# Designing a minibinder for a bacterial CinA family protein

The site on this bacterial CinA family protein is a largely helical surface where nonpolar side chains lie among acidic and basic ones. The chemical problem for a 92-residue minibinder is to cover the greasy parts while accommodating the charges beside them.

Target sequence: MNDADTYVLAETVINSATDKGLTIATAESCTGGWIAKSLTDIPGSSSAFLGGIVAYHNDIKEKLLGVEAETLEVYGAVSSETALEMAKNCAQKFGVDIGVSVTGVAGPAGGSESKPVGLVYFGLSDRNGTRTSKHLFEGTCRESIRRQAVAVALDLINKAVISI

Starting binder: QKRSPEEARELLYKMLRVQYDIYKMTGDEDEIYTMVDSIKYLLKSYGPKDMIEFLAEQLPELKDFEVDEDDEESIEEFAKAAAEAFIKKMGQ

This is the structural model for those sequences.
Amino acid sequence: MNDADTYVLAETVINSATDKGLTIATAESCTGGWIAKSLTDIPGSSSAFLGGIVAYHNDIKEKLLGVEAETLEVYGAVSSETALEMAKNCAQKFGVDIGVSVTGVAGPAGGSESKPVGLVYFGLSDRNGTRTSKHLFEGTCRESIRRQAVAVALDLINKAVISI
Amino acid sequence: QKRSPEEARELLYKMLRVQYDIYKMTGDEDEIYTMVDSIKYLLKSYGPKDMIEFLAEQLPELKDFEVDEDDEESIEEFAKAAAEAFIKKMGQ
Repeated sequence: MNDADTYVLAETVINSATDKGLTIATAESCTGGWIAKSLTDIPGSSSAFLGGIVAYHNDIKEKLLGVEAETLEVYGAVSSETALEMAKNCAQKFGVDIGVSVTGVAGPAGGSESKPVGLVYFGLSDRNGTRTSKHLFEGTCRESIRRQAVAVALDLINKAVISI
Repeated sequence: QKRSPEEARELLYKMLRVQYDIYKMTGDEDEIYTMVDSIKYLLKSYGPKDMIEFLAEQLPELKDFEVDEDDEESIEEFAKAAAEAFIKKMGQ
């Protein structure tokens, strides 16, 4: 997965969302704004992409994305439960058709036995509800893990746009 | 903005290649359905006849595939066959 591949994903998302009059917002943790950057690389992206939040710390997940303190306490920041709330609340707060969230362990440090480096959870909220997925990306290279997560997130948005 | 037929074919091929790479990266068999949906969307958006002919030229498994361009179920079966053929080609 390289920059040209990410550009193709982002371009397809923006063009198809624009064609359908659909809007998108992002809630990013471990990707640090890279999903939003990829979308905004596309000329005319403001027709579909409204904005995003980089919620790198739990306090920001609570304050700006409305993630419940109990969710963070019980399940942690890297969990399907947190990803679900991030995506759902992102979509609601921005008033968009599609909200996407990403939270995970990009490494090279910070992993544990239960939440190893490369574990990333995704949330996707649209008119059909909110759903989550997870992947354990191979390797310990921080940039590679983040790049793979960006690609998966863009593909999730694309899938949602196509299905609507 | 409406793409030319050549630009639409190029977009389809690039998207399938990227989706194949995601499939390899994740091991997620559900990505095949994402590829199917992408093919169906682009066929509908840019005209099914030209895109079907293009895919049949690129993917030998499709040369004898019978398609009713006006039947959504026929289009879906073609898109499934095309995604599977593409995965086979890229796995060589």

The structures and binding outcomes here are computational estimates, and none has been measured.

At the start, the binder's first helix lays Met15, Val18 and Ile22 around target Leu9, while its Met25 and Thr26 reach target Phe137 and His135, respectively. Its second helix places Tyr41 against target Ser16, Lys20 and Ile162. Every mutation is in the binder, and each variant is built on and compared with the baseline, the best design up to that point.

## Variant 1: Met15His, Ile22Phe, Glu31Lys

This variant comes out far behind in the prediction. In the baseline, Met15 covers target Val8, Leu9 and Thr12, Ile22 meets target Met1, Leu9 and Asp155, and Glu31 sits near the like-charged Asp155. The variant has no reliable placement on the target. A polar histidine or bulky phenylalanine could disturb the nonpolar contacts, but the three effects cannot be separated.

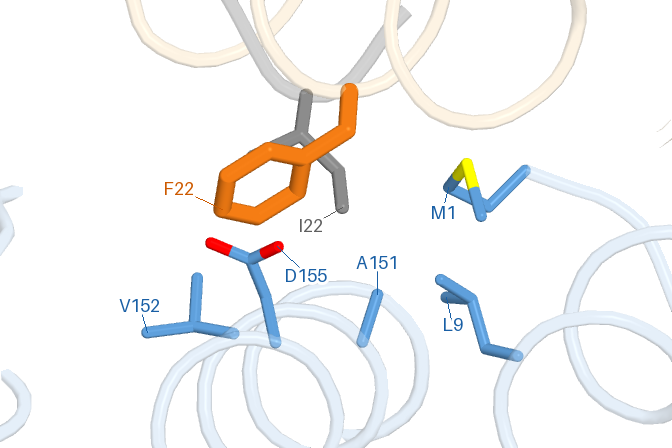
Ile22Phe near target Met1, Leu9 and Asp155, with the old side chain gray, the new one orange and target residues blue. Only one of the repeated predictions is pictured each time, with dashes for its possible hydrogen bonds; the text follows the consensus of the predictions, so the two can differ.

## Variant 2: Lys14Arg

The prediction puts this mutation about level with the baseline, which stays. Lysine and arginine both rest against target Val8 from the first helix, so their similar aliphatic stems probably do the same job.

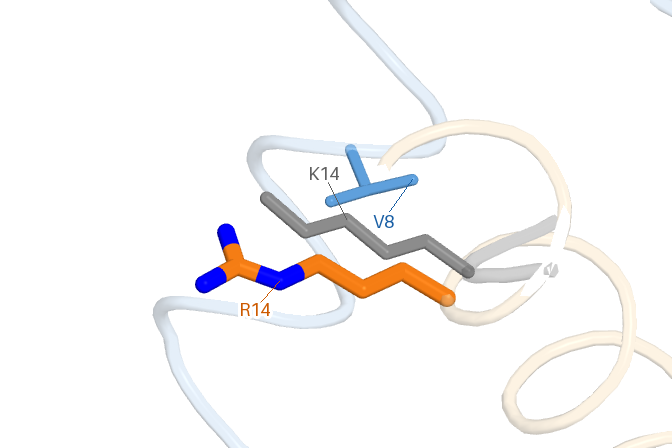
Lys14Arg beside target Val8.

## Variant 3: Lys14Arg, Val18His, Tyr41Trp

Together, these come out far behind in the prediction, with no dependable binding geometry. Val18 normally contacts target Met1, Asp5 and Leu9, and Tyr41 anchors the second helix near target Ser16. Since Lys14Arg is neutral alone, suspicion falls on the polar ring at 18, the larger ring at 41, or both.

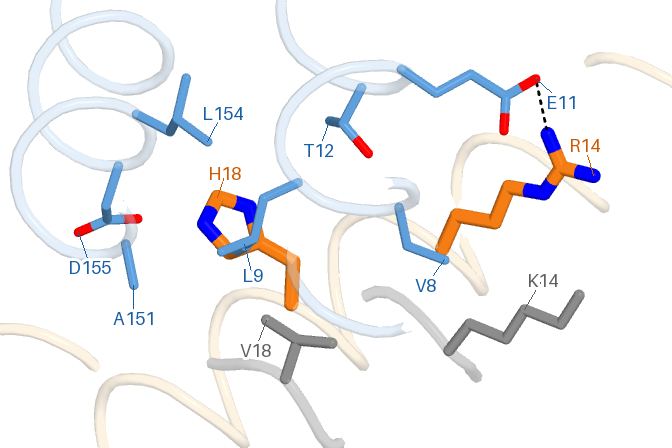
Val18His and Lys14Arg, with target Val8, Leu9, Thr12 and Asp155.

## Variant 4: Val18Ala, Asp21Pro, Met25His

The prediction leaves this combination far behind, and its position on the target is uncertain. All three mutations fall in the first helix. Alanine offers target Leu9 less surface than valine, and histidine replaces a methionine lying against target Phe137 and Gln148. Proline removes a negative charge near target Asp5 but tends to break helices. Any of these could contribute.

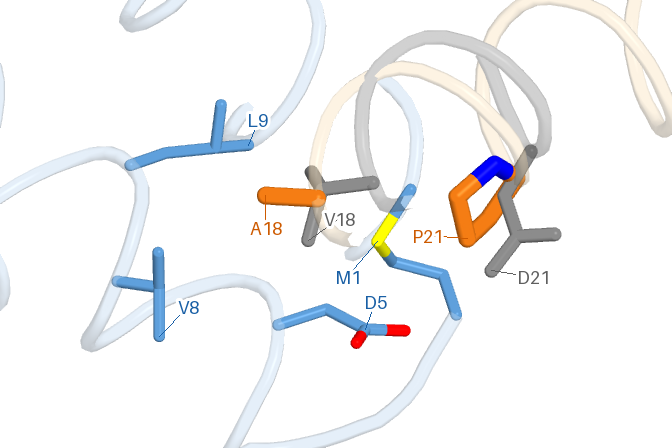
Val18Ala and Asp21Pro near target Met1, Asp5, Val8 and Leu9.

## Variant 5: Val18Met

On its own, Val18Met comes out far behind in the prediction. Valine's contacts with target Met1, Asp5 and Leu9 give way to a complex that cannot be modelled with confidence. Methionine is nonpolar too, so its greater length may be hard to accommodate among this baseline's neighboring side chains.

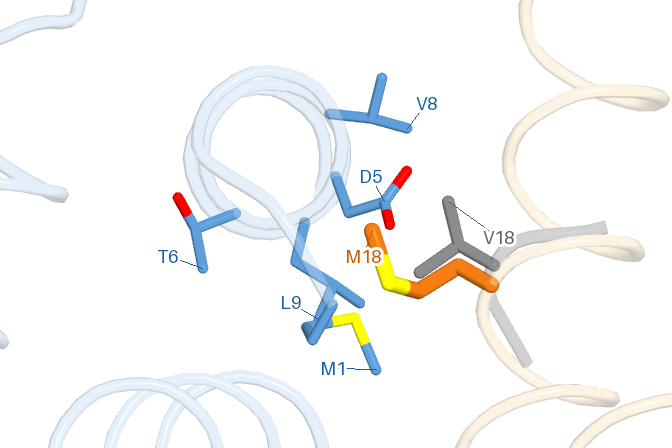
Val18Met among target Met1, Asp5, Thr6, Val8 and Leu9.

## Variant 6: Val18Leu

Leucine here also falls far behind in the prediction. It keeps valine's contacts with target Met1, Asp5 and Leu9, but binder Ile22, a helical turn away, loses Met1 and Leu9. In this baseline, extra bulk at 18 seems to come at a neighbor's expense.

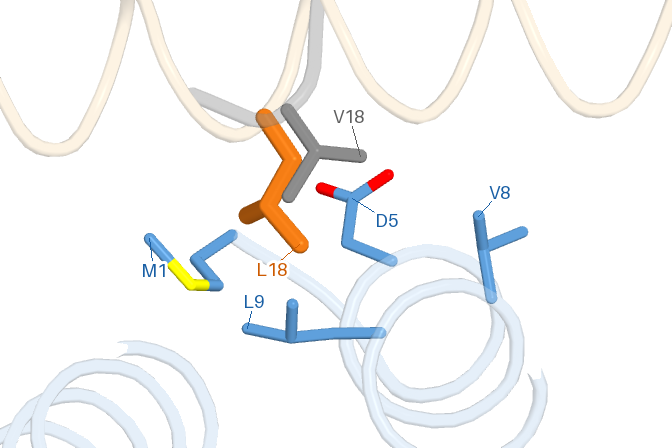
Val18Leu with target Met1, Asp5, Val8 and Leu9.

## Variant 7: Glu31Tyr

This variant comes out behind in the prediction. Replacing the second-helix glutamate removes a like charge near target Asp155, and tyrosine lies against that residue while hydrogen bonding to target His135. Binder Gln19 also gains a hydrogen bond to Asp155, and Ile22 reaches target Ala151. These changes look favorable and do not explain the loss.

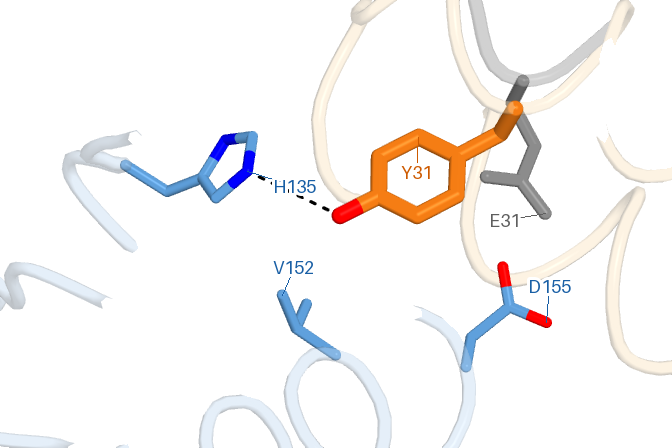
Glu31Tyr near target His135, Val152 and Asp155.

## Variant 8: Lys14Leu, Met25Gly, Thr34Tyr

In the prediction, this set ends far behind, with no trustworthy arrangement of the two chains. Leucine replaces the lysine against target Val8, and tyrosine adds bulk where Thr34 only grazes target Asp155 and Lys159. Glycine removes the side chain that meets target Phe137 and Gln148 and favors helices poorly, making it a plausible but unisolated cause.

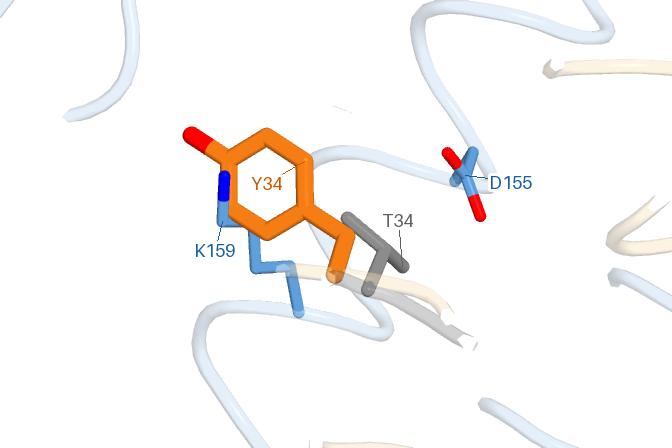
Thr34Tyr near target Asp155 and Lys159, with the variant superimposed on the baseline's pose.

## Variant 9: Lys14Arg, Arg17Ala, Ile22Glu

These mutations come out far behind in the prediction, and the binder finds no convincing placement. Arg17 has no stable target contact to lose, and Lys14Arg is tolerated alone. The likeliest problem is Ile22Glu, which puts a carboxylate at a position facing the target's nonpolar Met1 and Leu9 and its acidic Asp155.

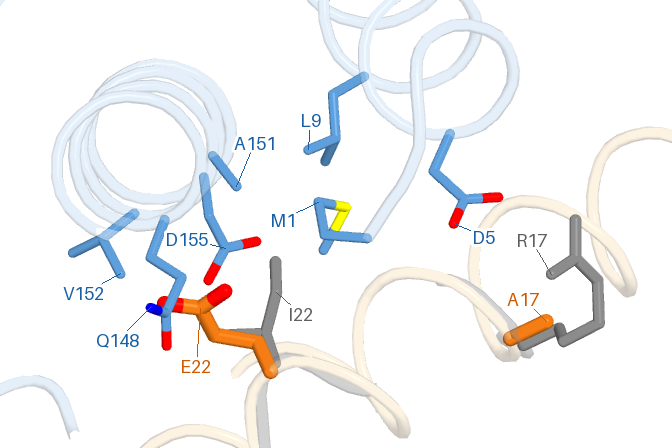
Ile22Glu and Arg17Ala, overlaid on the baseline's pose, with target Met1, Asp5, Leu9 and Asp155.

## Variant 10: Arg17His, Thr26Asn, Ser38Ala

The prediction places this variant far behind and leaves its docking unresolved. In the baseline, Arg17 makes no lasting target contact, Thr26 leans on target His135, and Ser38 just brushes target Asn158 and Ile162. Losing threonine's branched shape may matter, but such modest contacts do not readily explain so large a drop.

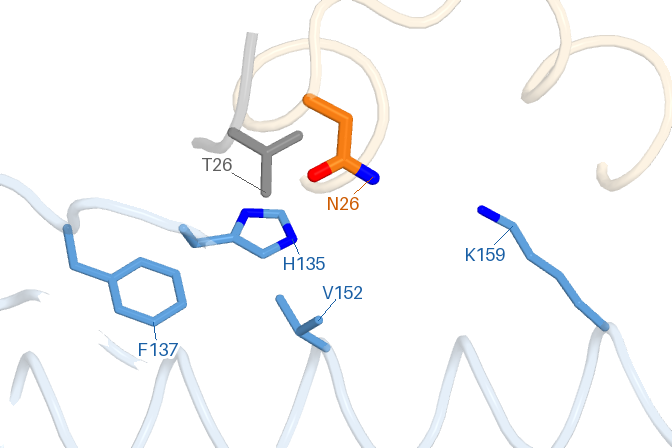
Thr26Asn near target His135, Phe137, Val152 and Lys159.

## Variant 11: Ser45Lys

Ser45Lys comes out ahead in the prediction and is carried forward as the new baseline. Serine at this second-helix position makes no consistent target contact, whereas lysine forms a salt bridge with target Asp19. Its length and positive charge probably extend the interface to an acid that serine cannot reach.

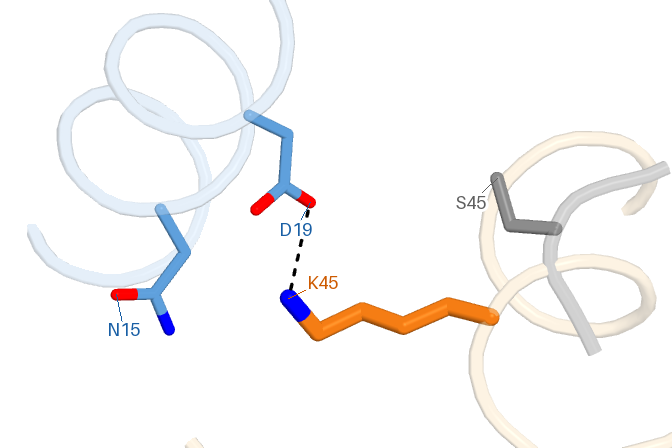
Ser45Lys with target Asn15 and Asp19.

## Variant 12: Ile22Leu, Thr34Ser, Tyr41Ser

Against the new baseline, this trio comes out far behind in the prediction. Leu22 keeps isoleucine's contacts and adds target Ala151, but binder Met15 loses target Leu9. Ser34 only skims target Lys159, which threonine presses against in this baseline. Ser41 gives up tyrosine's contact with target Ser16 and its hydrogen bond to target Asp19. Shrinking both second-helix side chains probably loosens that side of the interface.

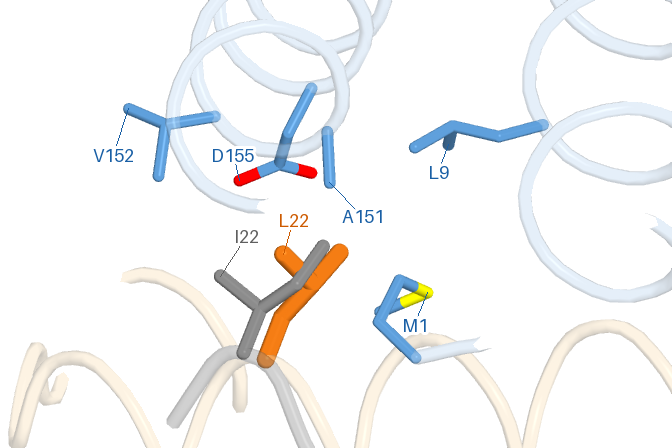
Ile22Leu among target Met1, Leu9, Ala151, Val152 and Asp155.

## Variant 13: Lys14Arg

With Lys45 present, this mutation again comes out roughly even in the prediction and is not kept. Arginine retains the contact with target Val8 and now adds a salt bridge to target Asp5. Competition from water may leave that ion pair with little net benefit.

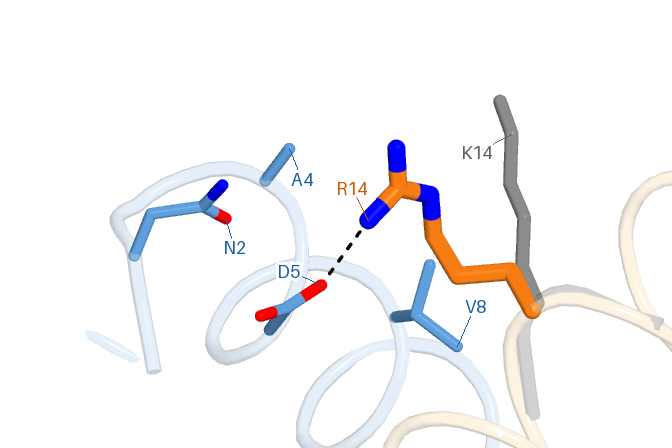
Lys14Arg near target Asn2, Ala4, Asp5 and Val8.

## Variant 14: Met15Leu, Val18Met, Ser38Asn

This combination moves ahead in the prediction, and all three mutations join the baseline. Leu15 preserves the contacts with target Val8, Leu9 and Thr12. Met18 keeps valine's partners and reaches farther, to target Thr6 and Ala151. Asn38 turns serine's glancing contact with target Asn158 into a hydrogen bond. Binder Tyr41 gains a hydrogen bond to the backbone of target Ser16 and a contact with target Ile162, while Ile22 loses target Leu9.

Val18Met alone falls far behind in the starting design, so context evidently matters. The shorter Leu15 may make room for it, or Asn38 and Lys45 may steady the complex; no variant distinguishes these explanations.

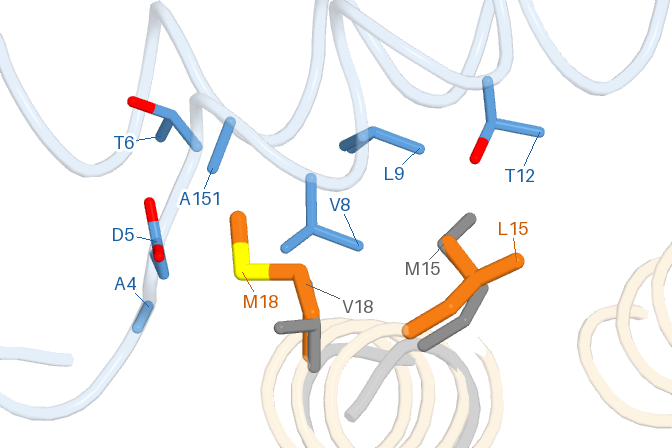
Val18Met and Met15Leu with target Asp5, Thr6, Val8, Leu9, Thr12 and Ala151.

## Variant 15: Arg3Lys, Met18Leu, Leu43Met

The prediction has this variant about level, so the baseline is unchanged. Lys3, in a loop, preserves arginine's salt bridge with target Glu11, and neither side chain at 43 engages the target. Leu18 retains target Met1, Asp5 and Leu9 but gives up Thr6 and Ala151. Methionine's extra reach therefore seems dispensable, and these surroundings appear to accept a leucine that the starting design does not.

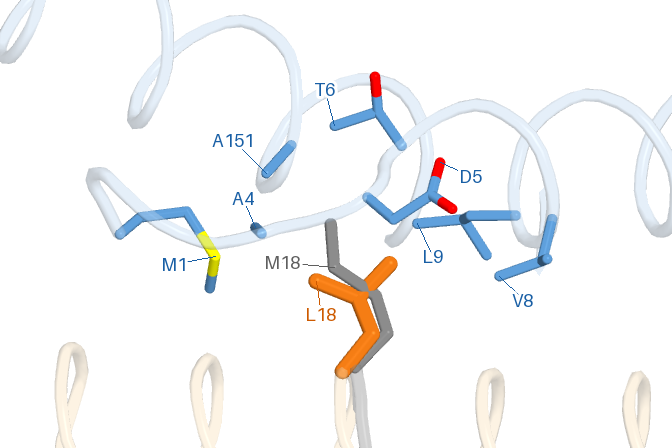
Met18Leu with target Met1, Asp5, Thr6, Leu9 and Ala151.

## Variant 16: Met18Trp, Asp21Met, Asn38Phe

These substitutions come out far behind in the prediction, with no well-defined complex. Tryptophan may be too large for methionine's space between target Leu9 and Ala151, and phenylalanine cannot make asparagine's hydrogen bond to target Asn158. Asp21 has only slight contact with target Met1 to lose. The individual effects remain unknown.

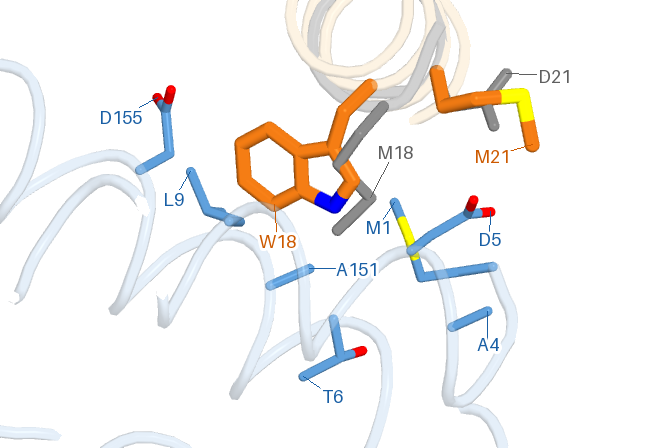
Met18Trp and Asp21Met near target Met1, Asp5, Leu9 and Ala151.

## Variant 17: Leu11Gln, Val36Ala, Asp37Glu

This set comes out ahead in the prediction and becomes the baseline. Gln11, like leucine, only brushes target Val8, Glu11 and Thr12. Position 36 stays out of contact, and Glu37 meets target Ile162 as aspartate does. Binder Tyr41 even loses Ile162 and its hydrogen bond to the target's Ser16 backbone. The contacts do not account for the gain, though alanine and glutamate favor helices more than the residues they replace and might steady the second helix.

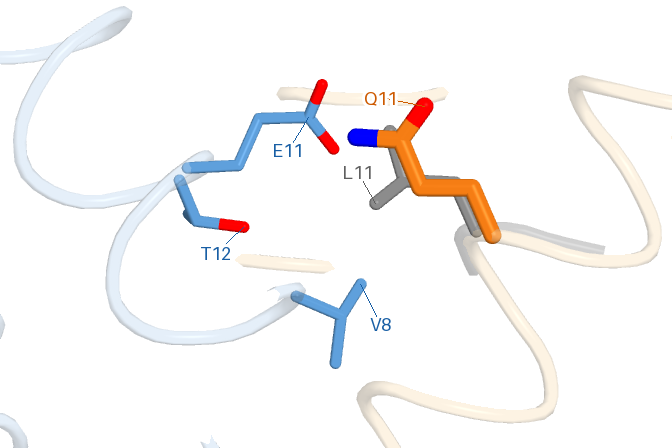
Leu11Gln beside target Val8, Glu11 and Thr12.

## Variant 18: Glu31Thr

Glu31Thr comes out behind in the prediction and is dropped. In this baseline, glutamate lies near target Asp155 but also forms a salt bridge with target Lys159. Threonine removes the like-charge pairing and keeps a hydrogen bond to Lys159, while binder Gln11 gains one to target Glu11. As tyrosine also falls behind here, glutamate's charge may help more than it hurts, although that salt bridge is not seen in the starting design.

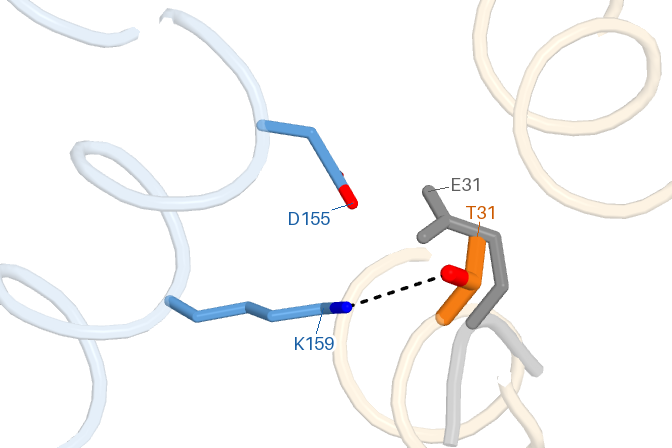
Glu31Thr with target Asp155 and Lys159.

## The final design

The best design overall is variant 17, which carries Leu11Gln, Met15Leu, Val18Met, Val36Ala, Asp37Glu, Ser38Asn and Ser45Lys. It comes out far ahead of the start in the prediction, with a confidently modelled interface.

Final binder: QKRSPEEAREQLYKLLRMQYDIYKMTGDEDEIYTMAENIKYLLKKYGPKDMIEFLAEQLPELKDFEVDEDDEESIEEFAKAAAEAFIKKMGQ

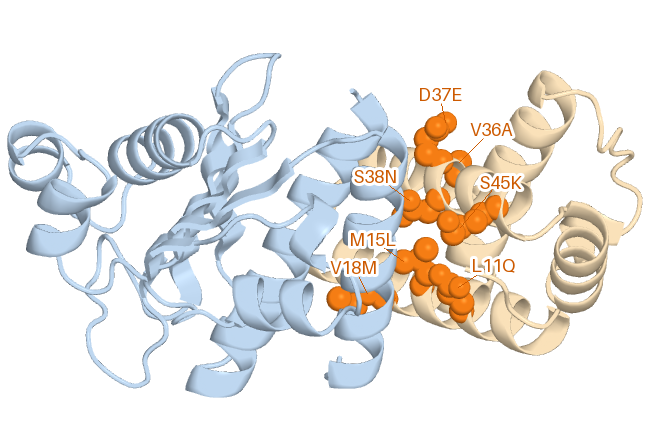
The whole final complex, with the target pale blue, the binder pale orange and side chains that differ from the start as orange spheres.

## What the predictions favor at this site

The predictions favor medium-sized nonpolar side chains along the binder's first helix. Leu15 covers target Val8, Leu9 and Thr12; Met18 spans target Met1, Leu9 and Ala151; Ile22 meets target Ala151 and Asp155; and Met25 lies against target Met1, Phe137 and Gln148, with Thr26 beside target His135. Size at 18 depends on context: valine suits the starting design, while methionine or leucine fares well only alongside other changes.

Around this core, they favor polar side chains long enough to reach a partner. Binder Lys45, pairing with target Asp19, is the only gain isolated to one mutation. The final model also has binder Tyr41 against target Ser16 and hydrogen bonded to Asp19, binder Asn38 hydrogen bonded to target Asn158, and binder Asp28 and Glu31 paired with target Lys159. Lysine or arginine appears to serve at binder positions 3 and 14, facing target Glu11 and Val8, respectively.

The predictions argue against replacing binder Glu31 with tyrosine or threonine merely because target Asp155 is near. They also disfavor designs with charged, polar or large aromatic replacements at binder positions 15, 18 or 22, proline or glycine substitutions in the first helix, or shortened side chains at 25 and 41, though that evidence comes from combined mutations.